The target was bacterial small ribosomal subunit protein uS2.

Target sequence: MSIAPQIQDLLEAGVHFGHQTSRWNPKMRKFIFAERNGIYIIDLKKTSRQIELAQALARDVISRGDRVLFVCTKRQLRGIIQSEAERSNSFHVTERWLGGMLTNFSTIKKQIRRLRDLERGQEEGAFDFYTKKERLMLDREREKLEKYLVGVKDMARIPGALFVVDARKERIAVNEANKLGIPVIAIADTNADPDLLTVPIAGNDDAIRSVGLIAGAISDAIIEARAAMPAEDRRRADEVEATVYSSETGESAPADDDRKGGQKRRPRRKRRPRPEVIANLRGSGEGEGGEGE

Starting minibinder sequence: MKKKFFSKSARSKMLQIILMFNSKIFQFKNTKNPELYDKLEDLFDEMFDILVKNMKDPEDGKKFEELVEKMLKVIEELEQ

The predicted pose of the binder on its target:
């Protein structure tokens, strides 16, 4: 069973250092232990309990077969968050949150599909017939898509929960999750609004050690829940799935997207790799960007 | 599901109740009755301890239900 960090570990990581007293959000009062040298000191007993609650939520998400999305675009913290998300086989967004990543997920899925098409075409040599300029433009598009979408390439449906570092910086992601009823776990420094969060974890959201310790605790719970799920869920799934085994071989289409736009799952990769790919790159598809939704 | 799976289903249900109270507590942090707010937080901590300590005692379920009722009474007082 994964263990929330001990109070001593939280202290050593500097989790308890909040913002200057003039910049606090009064809603965070319940998480503040004291003030020292003009800085609020976070009550680590409450931090530890919120970490345990977040771990319980993450385990519940995993037990349902869902995954967690880690969100952190702070430059100093991207690496540790990406590492913990990868370690726990979770999704991540660490470069930039694209507006509509959750609320307009159908568009994001199209961008992910485009990324995969570009990767496949490059690996299979489908672009070898193009000029150097055309190949360069395709590679720049691939790099741009990879930069923003690497952490969500395997995300077939919206996540069961978010883990967010710095809810104020990531307010767009938090707002989208709340609109969809997706639980939000977030490190909440003393200037955060905990009312926007499902599980506010009071703590320092700027220090690598603090963020790494908290994110690591969430990842540990995810890993443990996933490892435990096959044995226990298999026994339960065998009993329940023995009554619904037909759904796997299914009269209904195996790809649920078939009901929207994929009914005629068209093999498109071989027929038209060059003309459509080039048209999208050369500005025939000039509508990319500008119009926010 | 089946009765022998209720411990996991019961934990998920307790988690949902705790998450609801966790969100609700912040509505009262600026109350003019801080003693009542402290009582609310103490009760929440007790409910939380039951869930997170991996309860194995059937009496923990009954205690959890008693704590929920106490929480609702304190919330009702705070809303006045």
């Amino acid at each position: 069973m994964s263990i929330a960090p001990q109070i001593q570990d939280l202290l050593e990581a500097g989790v308890h250092f909040g913002h200057q007293t003039s910049r606090w959000n009064p809603k965070m009062r319940k998480f503040i232990f004291a003030e020292r040298n003009g800085i609020y000191i976070i009550d680590l007993k409450k931090t530890s309990r919120q970490i345990e609650l977040a771990q319980a939520l993450a385990r519940d998400v995993i037990s349902r077969g869902d995954r967690v999305l880690f969100v952190c675009t702070k430059r100093q913290l991207r690496g540790i968050i990406q590492s913990e998300a990868e370690r726990s086989n979770s999704f991540h967004v660490t470069e930039r949150w694209l507006g509509g990543m959750l609320t307009n997920f159908s568009t994001i899925k199209k961008q992910i599909r485009r990324l995969r098409d570009l990767e496949r075409g490059q690996e299979e040599g489908a672009f070898d017939f193009y000029t150097k300029k055309e190949r360069l433009m395709l590679d720049r598009e691939r790099e741009k898509l990879e930069k923003y979408l690497v952490g969500v390439k395997d995300m077939a449906r919206i996540p069961g929960a978010l883990f967010v570092v710095d809810a104020r910086k990531e307010r767009i992601a938090v707002n989208e999750a709340n609109k969809l009823g997706i639980p939000v776990i977030a490190i909440a420094d003393t200037n955060a609004d905990p009312d926007l969060l499902t599980v506010p974890i009071a703590g320092n959201d700027d220090a690598i050690r603090s963020v790494g310790l908290i994110a690591g605790a969430i990842s540990d719970a995810i890993i443990e829940a996933r490892a435990a799920m096959p044995a226990e869920d298999r026994r339960r799934a065998d009993e329940v799935e023995a009554t619904v085994y037909s759904s796997e071989t299914g009269e209904s289409a195996p790809a649920d997207d078939d009901r929207k736009g994929g009914q005629k799952r068209r093999p498109r990769r071989k027929r038209r790799p060059r003309p459509e790919v080039i048209a999208n790159l050369r500005g025939s598809g000039e509508g990319e960007g500008g119009e926010g939704e | 599901m089946k009765k022998k799976f209720f411990s996991k289903s019961a934990r998920s249900k307790m988690l949902q109740i705790i998450l609801m109270f966790n969100s609700k507590i912040f509505q009262f942090k600026n109350t003019k009755n801080p003693e009542l707010y402290d009582k609310l937080e103490d009760l929440f901590d007790e409910m939380f301890d039951i869930l997170v300590k991996n309860m194995k005692d059937p009496e923990d379920g009954k205690k959890f239900e008693e704590l929920v009722e106490k929480m609702l009474k304190v919330i009702e007082e705070l809303e006045q």

All structures and effects came from comparing computed predictions, not from measurements.

The first trial changed binder lysine 4 to arginine, tyrosine 37 to leucine and glutamate 41 to lysine. Lys4 had no stable contact, Tyr37 grazed target Lys30, and Glu41 formed salt bridges with target Lys30 and Lys46. The predicted effect was strongly negative, so the starting design remained the baseline. No reliable binding pose emerged, plausibly because reversing the charge at position 41 turned attraction into repulsion.

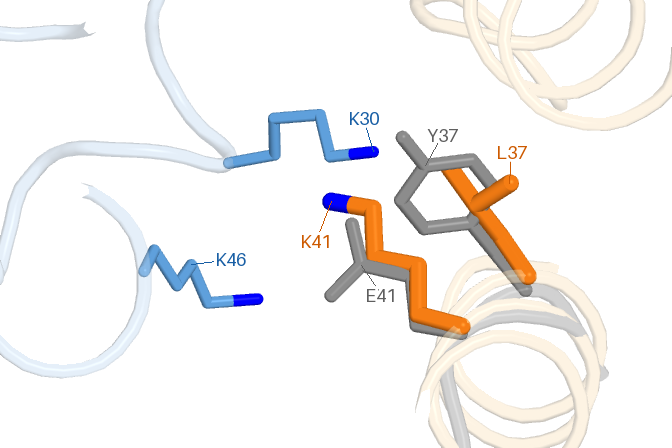
Glutamate 41 to lysine and tyrosine 37 to leucine, overlaid on the baseline pose, with old side chains gray, new ones orange, and target Lys30 and Lys46 blue. Dashes in these pictures mark polar contacts in a single prediction; the discussion ignores those that don't recur across predictions.

Next came binder leucine 19 to proline, asparagine 22 to leucine and glutamate 41 to leucine. Leu19 lay against target Leu53 and Thr198, Asn22 hydrogen-bonded to target Gln50 and the Thr198 backbone, and Glu41 held its salt bridges. This set was predicted to be very harmful and was dropped. The binder could not be placed with confidence. Proline may have disrupted the first helix, while the leucines could not supply the polar bonds.

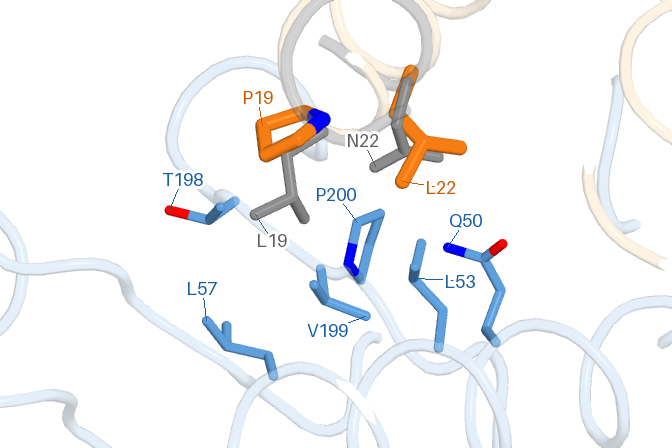
Leucine 19 to proline and asparagine 22 to leucine, overlaid on the baseline pose near target Gln50, Leu53 and Thr198.

The third trial changed only binder phenylalanine 26 to valine. Its ring had rested among target Lys30, Phe31, Pro194 and Pro200. The mutation was expected to hurt and was not kept. The pose became uncertain, suggesting that in this design the smaller side chain could not replace the ring's packing.

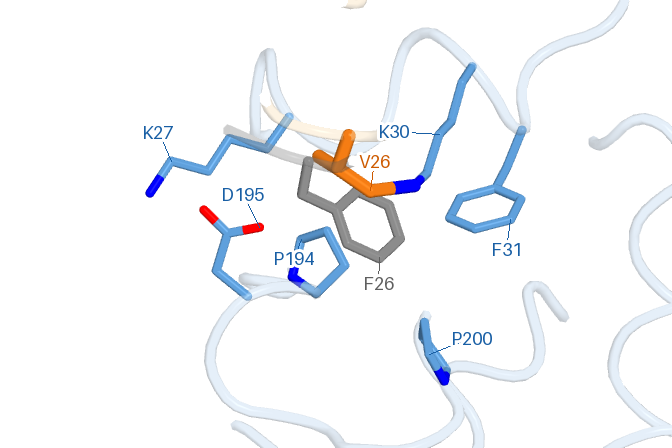
Phenylalanine 26 to valine, with target Lys30, Phe31, Pro194 and Pro200.

The fourth trial paired binder leucine 19 to glutamine with lysine 29 to glutamate. Leu19 had touched target Leu53 and Thr198, and Lys29, in a loop, had touched target Lys27. The pair was expected to hurt badly, and the baseline stood. No dependable pose was found. Burying a polar amide in place of leucine was one possible cause.

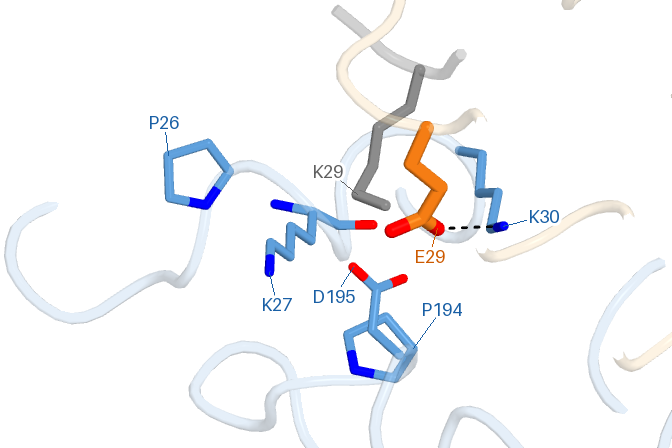
Lysine 29 to glutamate, near target Lys27 and Asp195.

The fifth trial changed binder leucine 19 to asparagine, glutamate 41 to aspartate and aspartate 49 to glutamine. Leu19 and Glu41 held the contacts already described, while Asp49 had no regular partner. Predicted to be very harmful, the set was discarded. The binder's placement was unresolved, perhaps because position 19 lost its hydrophobic packing or the shorter Asp41 reached the target's lysines poorly.

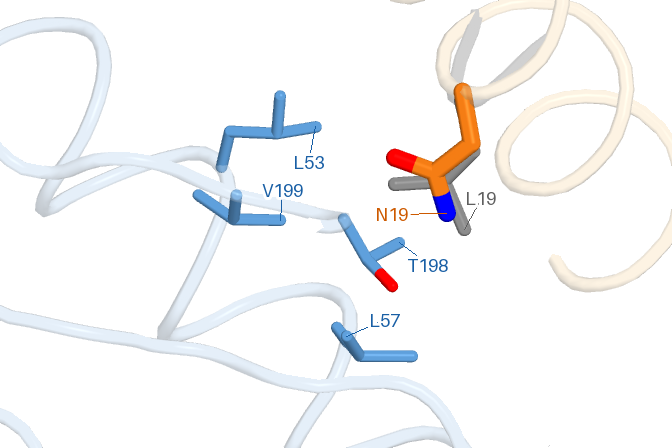
Leucine 19 to asparagine, overlaid on the baseline pose near target Leu53, Leu57 and Thr198.

The sixth trial took binder serine 12 to histidine, in the first helix, where serine had hydrogen-bonded to target Asp60. The predicted effect was positive, and this became the baseline. His12 kept that bond and also pressed against target Asp60 and Arg64. The added packing probably outweighed the loss of binder Asn22's bond to target Gln50 as the pose shifted.

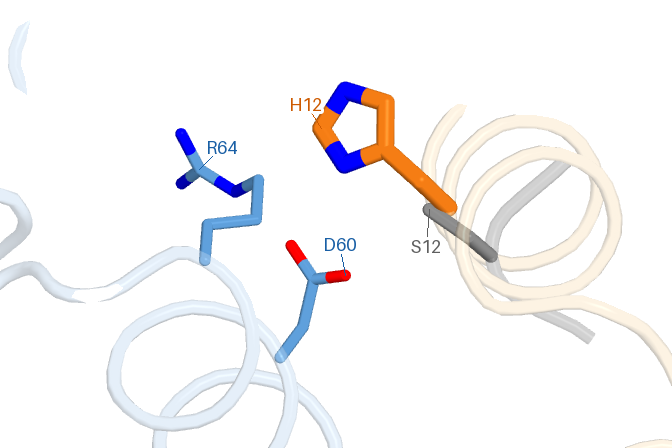
Serine 12 to histidine, beside target Asp60 and Arg64.

The seventh trial combined binder phenylalanine 26 to valine, glutamine 27 to histidine and proline 34 to tyrosine. Only Phe26 had consistently met the target, at Lys30, Phe31 and Pro200. The combination was expected to help and was carried forward. In a shifted pose, Val26 sat against target Pro194 and Pro200, and its backbone hydrogen-bonded to target Lys30. His27 bonded to the backbone of target Asp195, Tyr34 found no lasting partner, and Asn22 regained target Gln50. Since valine alone had been unfavorable, its effect apparently depended on the surrounding sequence.

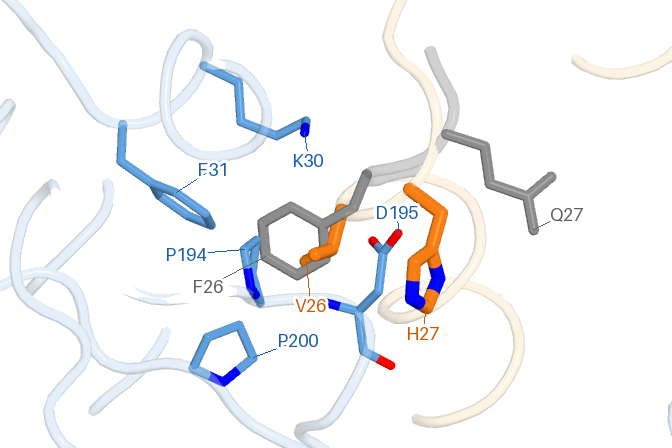
Phenylalanine 26 to valine and glutamine 27 to histidine near target Pro194, Asp195 and Pro200, with the old binder overlaid on the new pose.

Then came binder lysine 4 to arginine, asparagine 22 to alanine and lysine 29 to aspartate. Lys4 had no fixed partner, Asn22 bonded to target Gln50 and Thr198, and Lys29 now paired with target Asp195 while close to the like charge of target Lys27. The predicted effect was sharply negative, and none was kept. Ala22 only brushed target Leu53, Asp29 only brushed target Arg29, and binder His27 lost its bond to target Asp195. Removing Asn22's hydrogen bonds was a likely contributor.

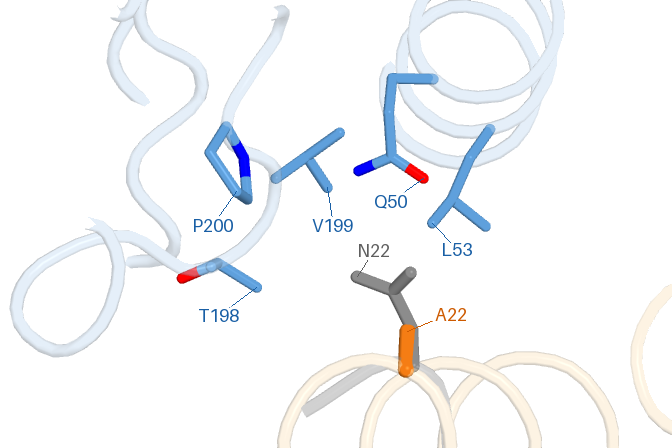
Asparagine 22 to alanine, with target Gln50, Leu53 and Thr198.

The ninth trial changed binder asparagine 22 to valine alone, at that same site between target Gln50, Leu53 and Thr198. It was predicted to be very harmful, leaving the baseline in place. There was no trustworthy pose to inspect, but the result suggested that this position needed the amide's hydrogen bonds, which leucine, alanine and valine side chains all lack.

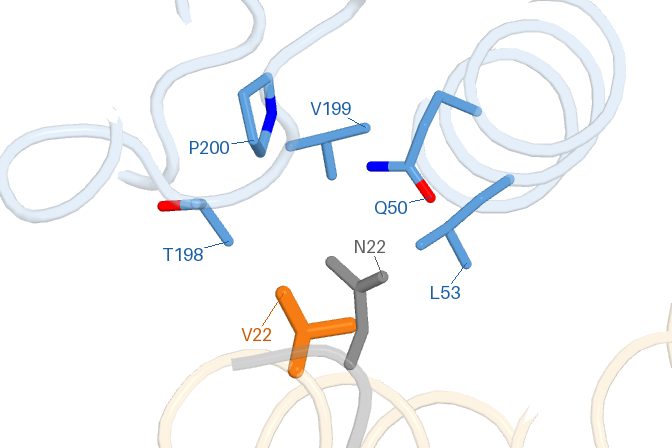
Asparagine 22 to valine, with target Gln50, Leu53 and Thr198.

The tenth trial changed binder alanine 10 to tyrosine, histidine 12 to aspartate and phenylalanine 48 to tyrosine. Ala10 had grazed target Leu281 and Ser284, His12 had engaged target Asp60 and Arg64, and Phe48 had covered target Glu52, Leu53 and Ala56. These mutations were expected to hurt greatly and were dropped. The pose was uncertain. Asp12 may have repelled target Asp60, or either tyrosine may have fitted poorly.

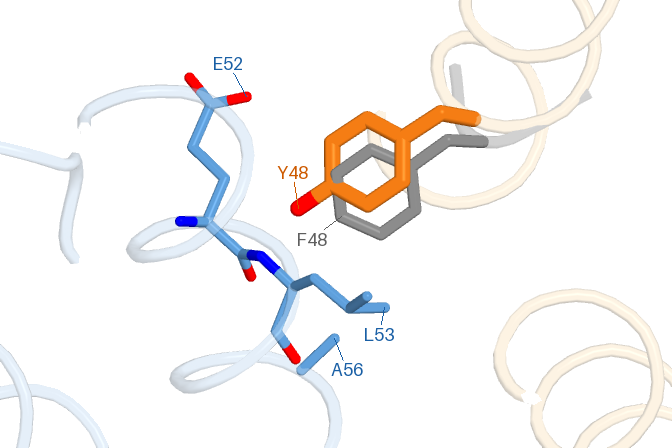
Phenylalanine 48 to tyrosine, overlaid on the baseline pose near target Glu52, Leu53 and Ala56.

The eleventh trial paired binder isoleucine 25 to leucine with lysine 29 to glycine. Ile25 had skimmed target Lys30, and Lys29 still sat by target Lys27 and Asp195. The pair was predicted to be helpful and entered the baseline. Leu25 likewise skimmed target Lys30, and Gly29 lightly met target Arg29 and Lys30. As the pose moved, binder Tyr37 gained a hydrogen bond to target Lys30, while binder Val26 and His27 lost their hydrogen bonds. Relief of lysine-lysine repulsion or a more flexible loop might have compensated, but the contacts gave no clear explanation.

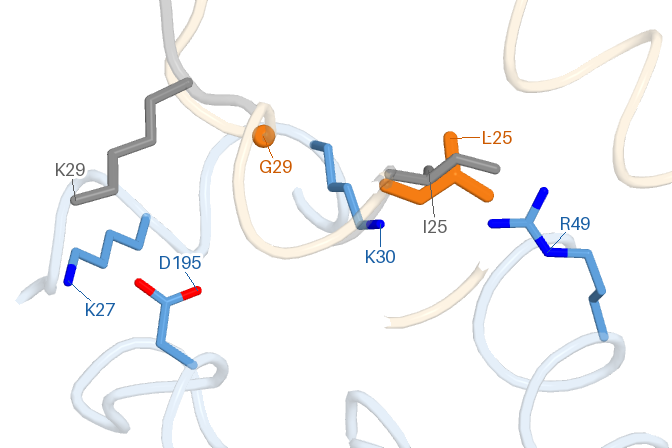
Lysine 29 to glycine and isoleucine 25 to leucine, near target Lys27, Lys30 and Asp195.

The twelfth trial changed binder leucine 15 to methionine, isoleucine 18 to valine and glutamate 69 to aspartate. Leu15 had nestled against target Ala56, Leu57 and Asp60, Ile18 had grazed target Leu53, and Glu69 had formed a salt bridge with target Arg282. The predicted effect was about neutral, so the baseline stayed. Met15 and Val18 preserved their contacts, as similar hydrophobic residues often do. Asp69 lost the bridge, which was perhaps dispensable or offset by new packing elsewhere.

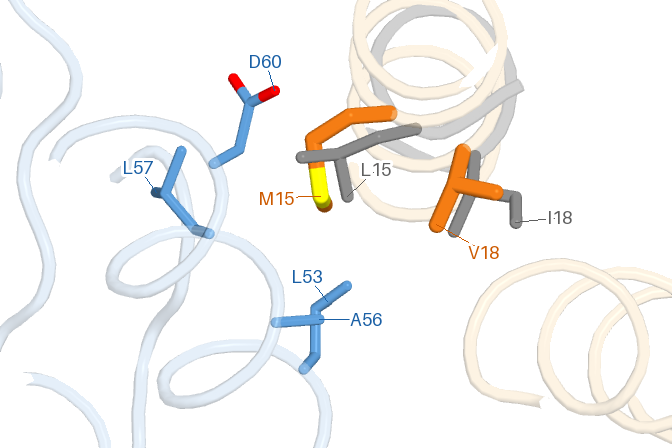
Leucine 15 to methionine and isoleucine 18 to valine, with target Leu53, Ala56, Leu57 and Asp60.

Next were binder phenylalanine 6 to asparagine and histidine 12 to proline. Phe6 had no persistent contact, whereas His12 met target Asp60 and Arg64. The predicted effect was negative, and both were set aside. Asn6 remained unengaged, Pro12 scarcely reached target Asp60, and binder Leu15 slipped off target Leu57. The lost histidine contacts and proline's strain on a helix were the likely causes.

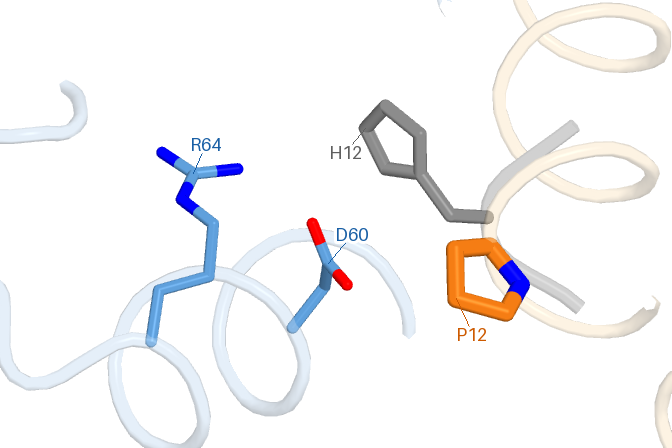
Histidine 12 to proline, beside target Asp60 and Arg64.

The fourteenth trial changed binder asparagine 30 to aspartate, tyrosine 37 to tryptophan and aspartate 45 to asparagine. In the loop, Asn30 had touched target Pro26. In the second helix, Tyr37 had hydrogen-bonded to target Lys30, and Asp45 had formed a salt bridge with target Arg49. Together they were expected to help, giving a new baseline. Asp30 reached target Pro26 and Lys27, Trp37 lay along target Lys30, and Asn45 hydrogen-bonded to target Arg49. Binder His27 also gained bonds to target Lys27 and Asp195. Those bonds and an acid beside a lysine may have explained the gain, though no mutation was isolated.

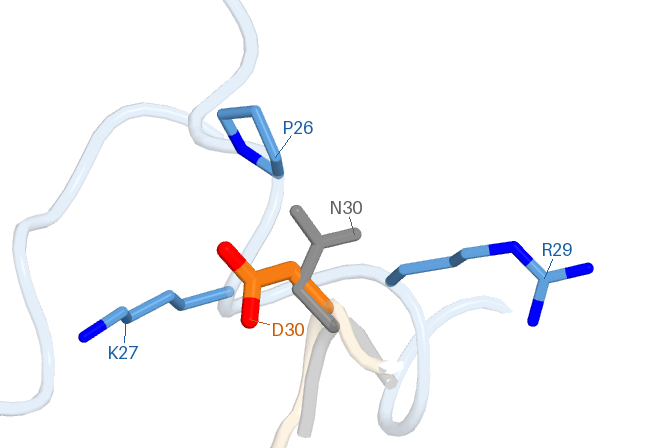
Asparagine 30 to aspartate, near target Pro26, Lys27 and Arg29.

The fifteenth trial changed binder serine 7 to threonine, lysine 8 to glutamate and alanine 10 to arginine. Of these, only Lys8 had even a faint contact, with target Ser63. The set was predicted to be harmless but no real gain, and was not adopted. None of the new side chains engaged the target consistently, and contacts gained and lost elsewhere apparently balanced.

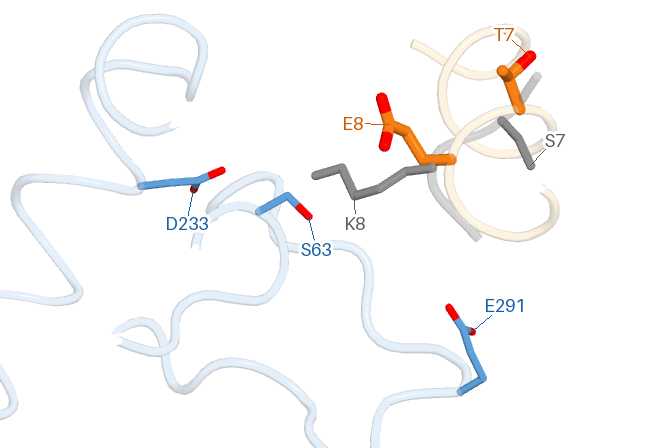
Serine 7 to threonine and lysine 8 to glutamate, with target Ser63, Asp233 and Glu291.

The best design therefore came from the fourteenth trial. It carried His12, Leu25, Val26, His27, Gly29, Asp30, Tyr34, Trp37 and Asn45. Their combined predicted effect relative to the start was strongly positive, and the interface was modelled with confidence.

Final sequence: MKKKFFSKSARHKMLQIILMFNSKLVHFGDTKNYELWDKLEDLFNEMFDILVKNMKDPEDGKKFEELVEKMLKVIEELEQ

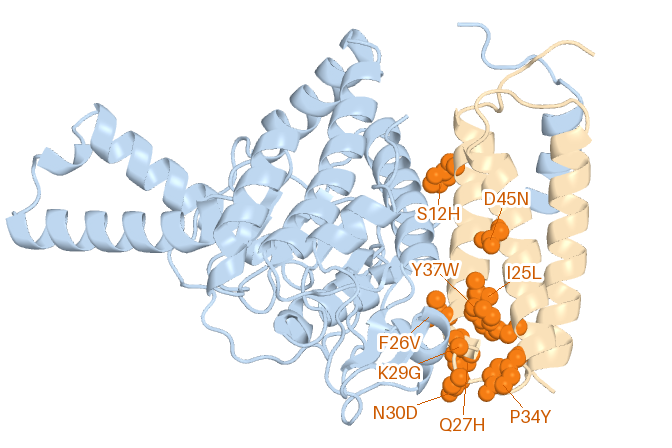
The final complex, with the target pale blue, the binder pale orange and the mutated side chains as orange spheres.

Along the binder's first helix, the predictions favored histidine at 12 against target Asp60 and Arg64, hydrophobic side chains at 15 and 19 against target Leu57 and Leu53, and asparagine at 22 for the backbone of target Thr198. Around the binder's loop, they favored Val26, His27, Gly29 and Asp30 as a group, facing target Lys27, Pro194 and Asp195. In its second helix, they favored aromatics at 34 and 37 beside target Lys30, glutamate at 41 and a hydrogen-bonding partner at 45 for the target's Lys46 and Arg49 patch, and phenylalanine at 48 over target Leu53. They disfavored nonpolar replacements for binder Asn22 and shrinking Phe26 on its own in the starting design. Less certainly, because these mutations came with others, they disfavored proline in the first helix, polar residues at 19, an acid at 12 and loss of the negative charge at 41.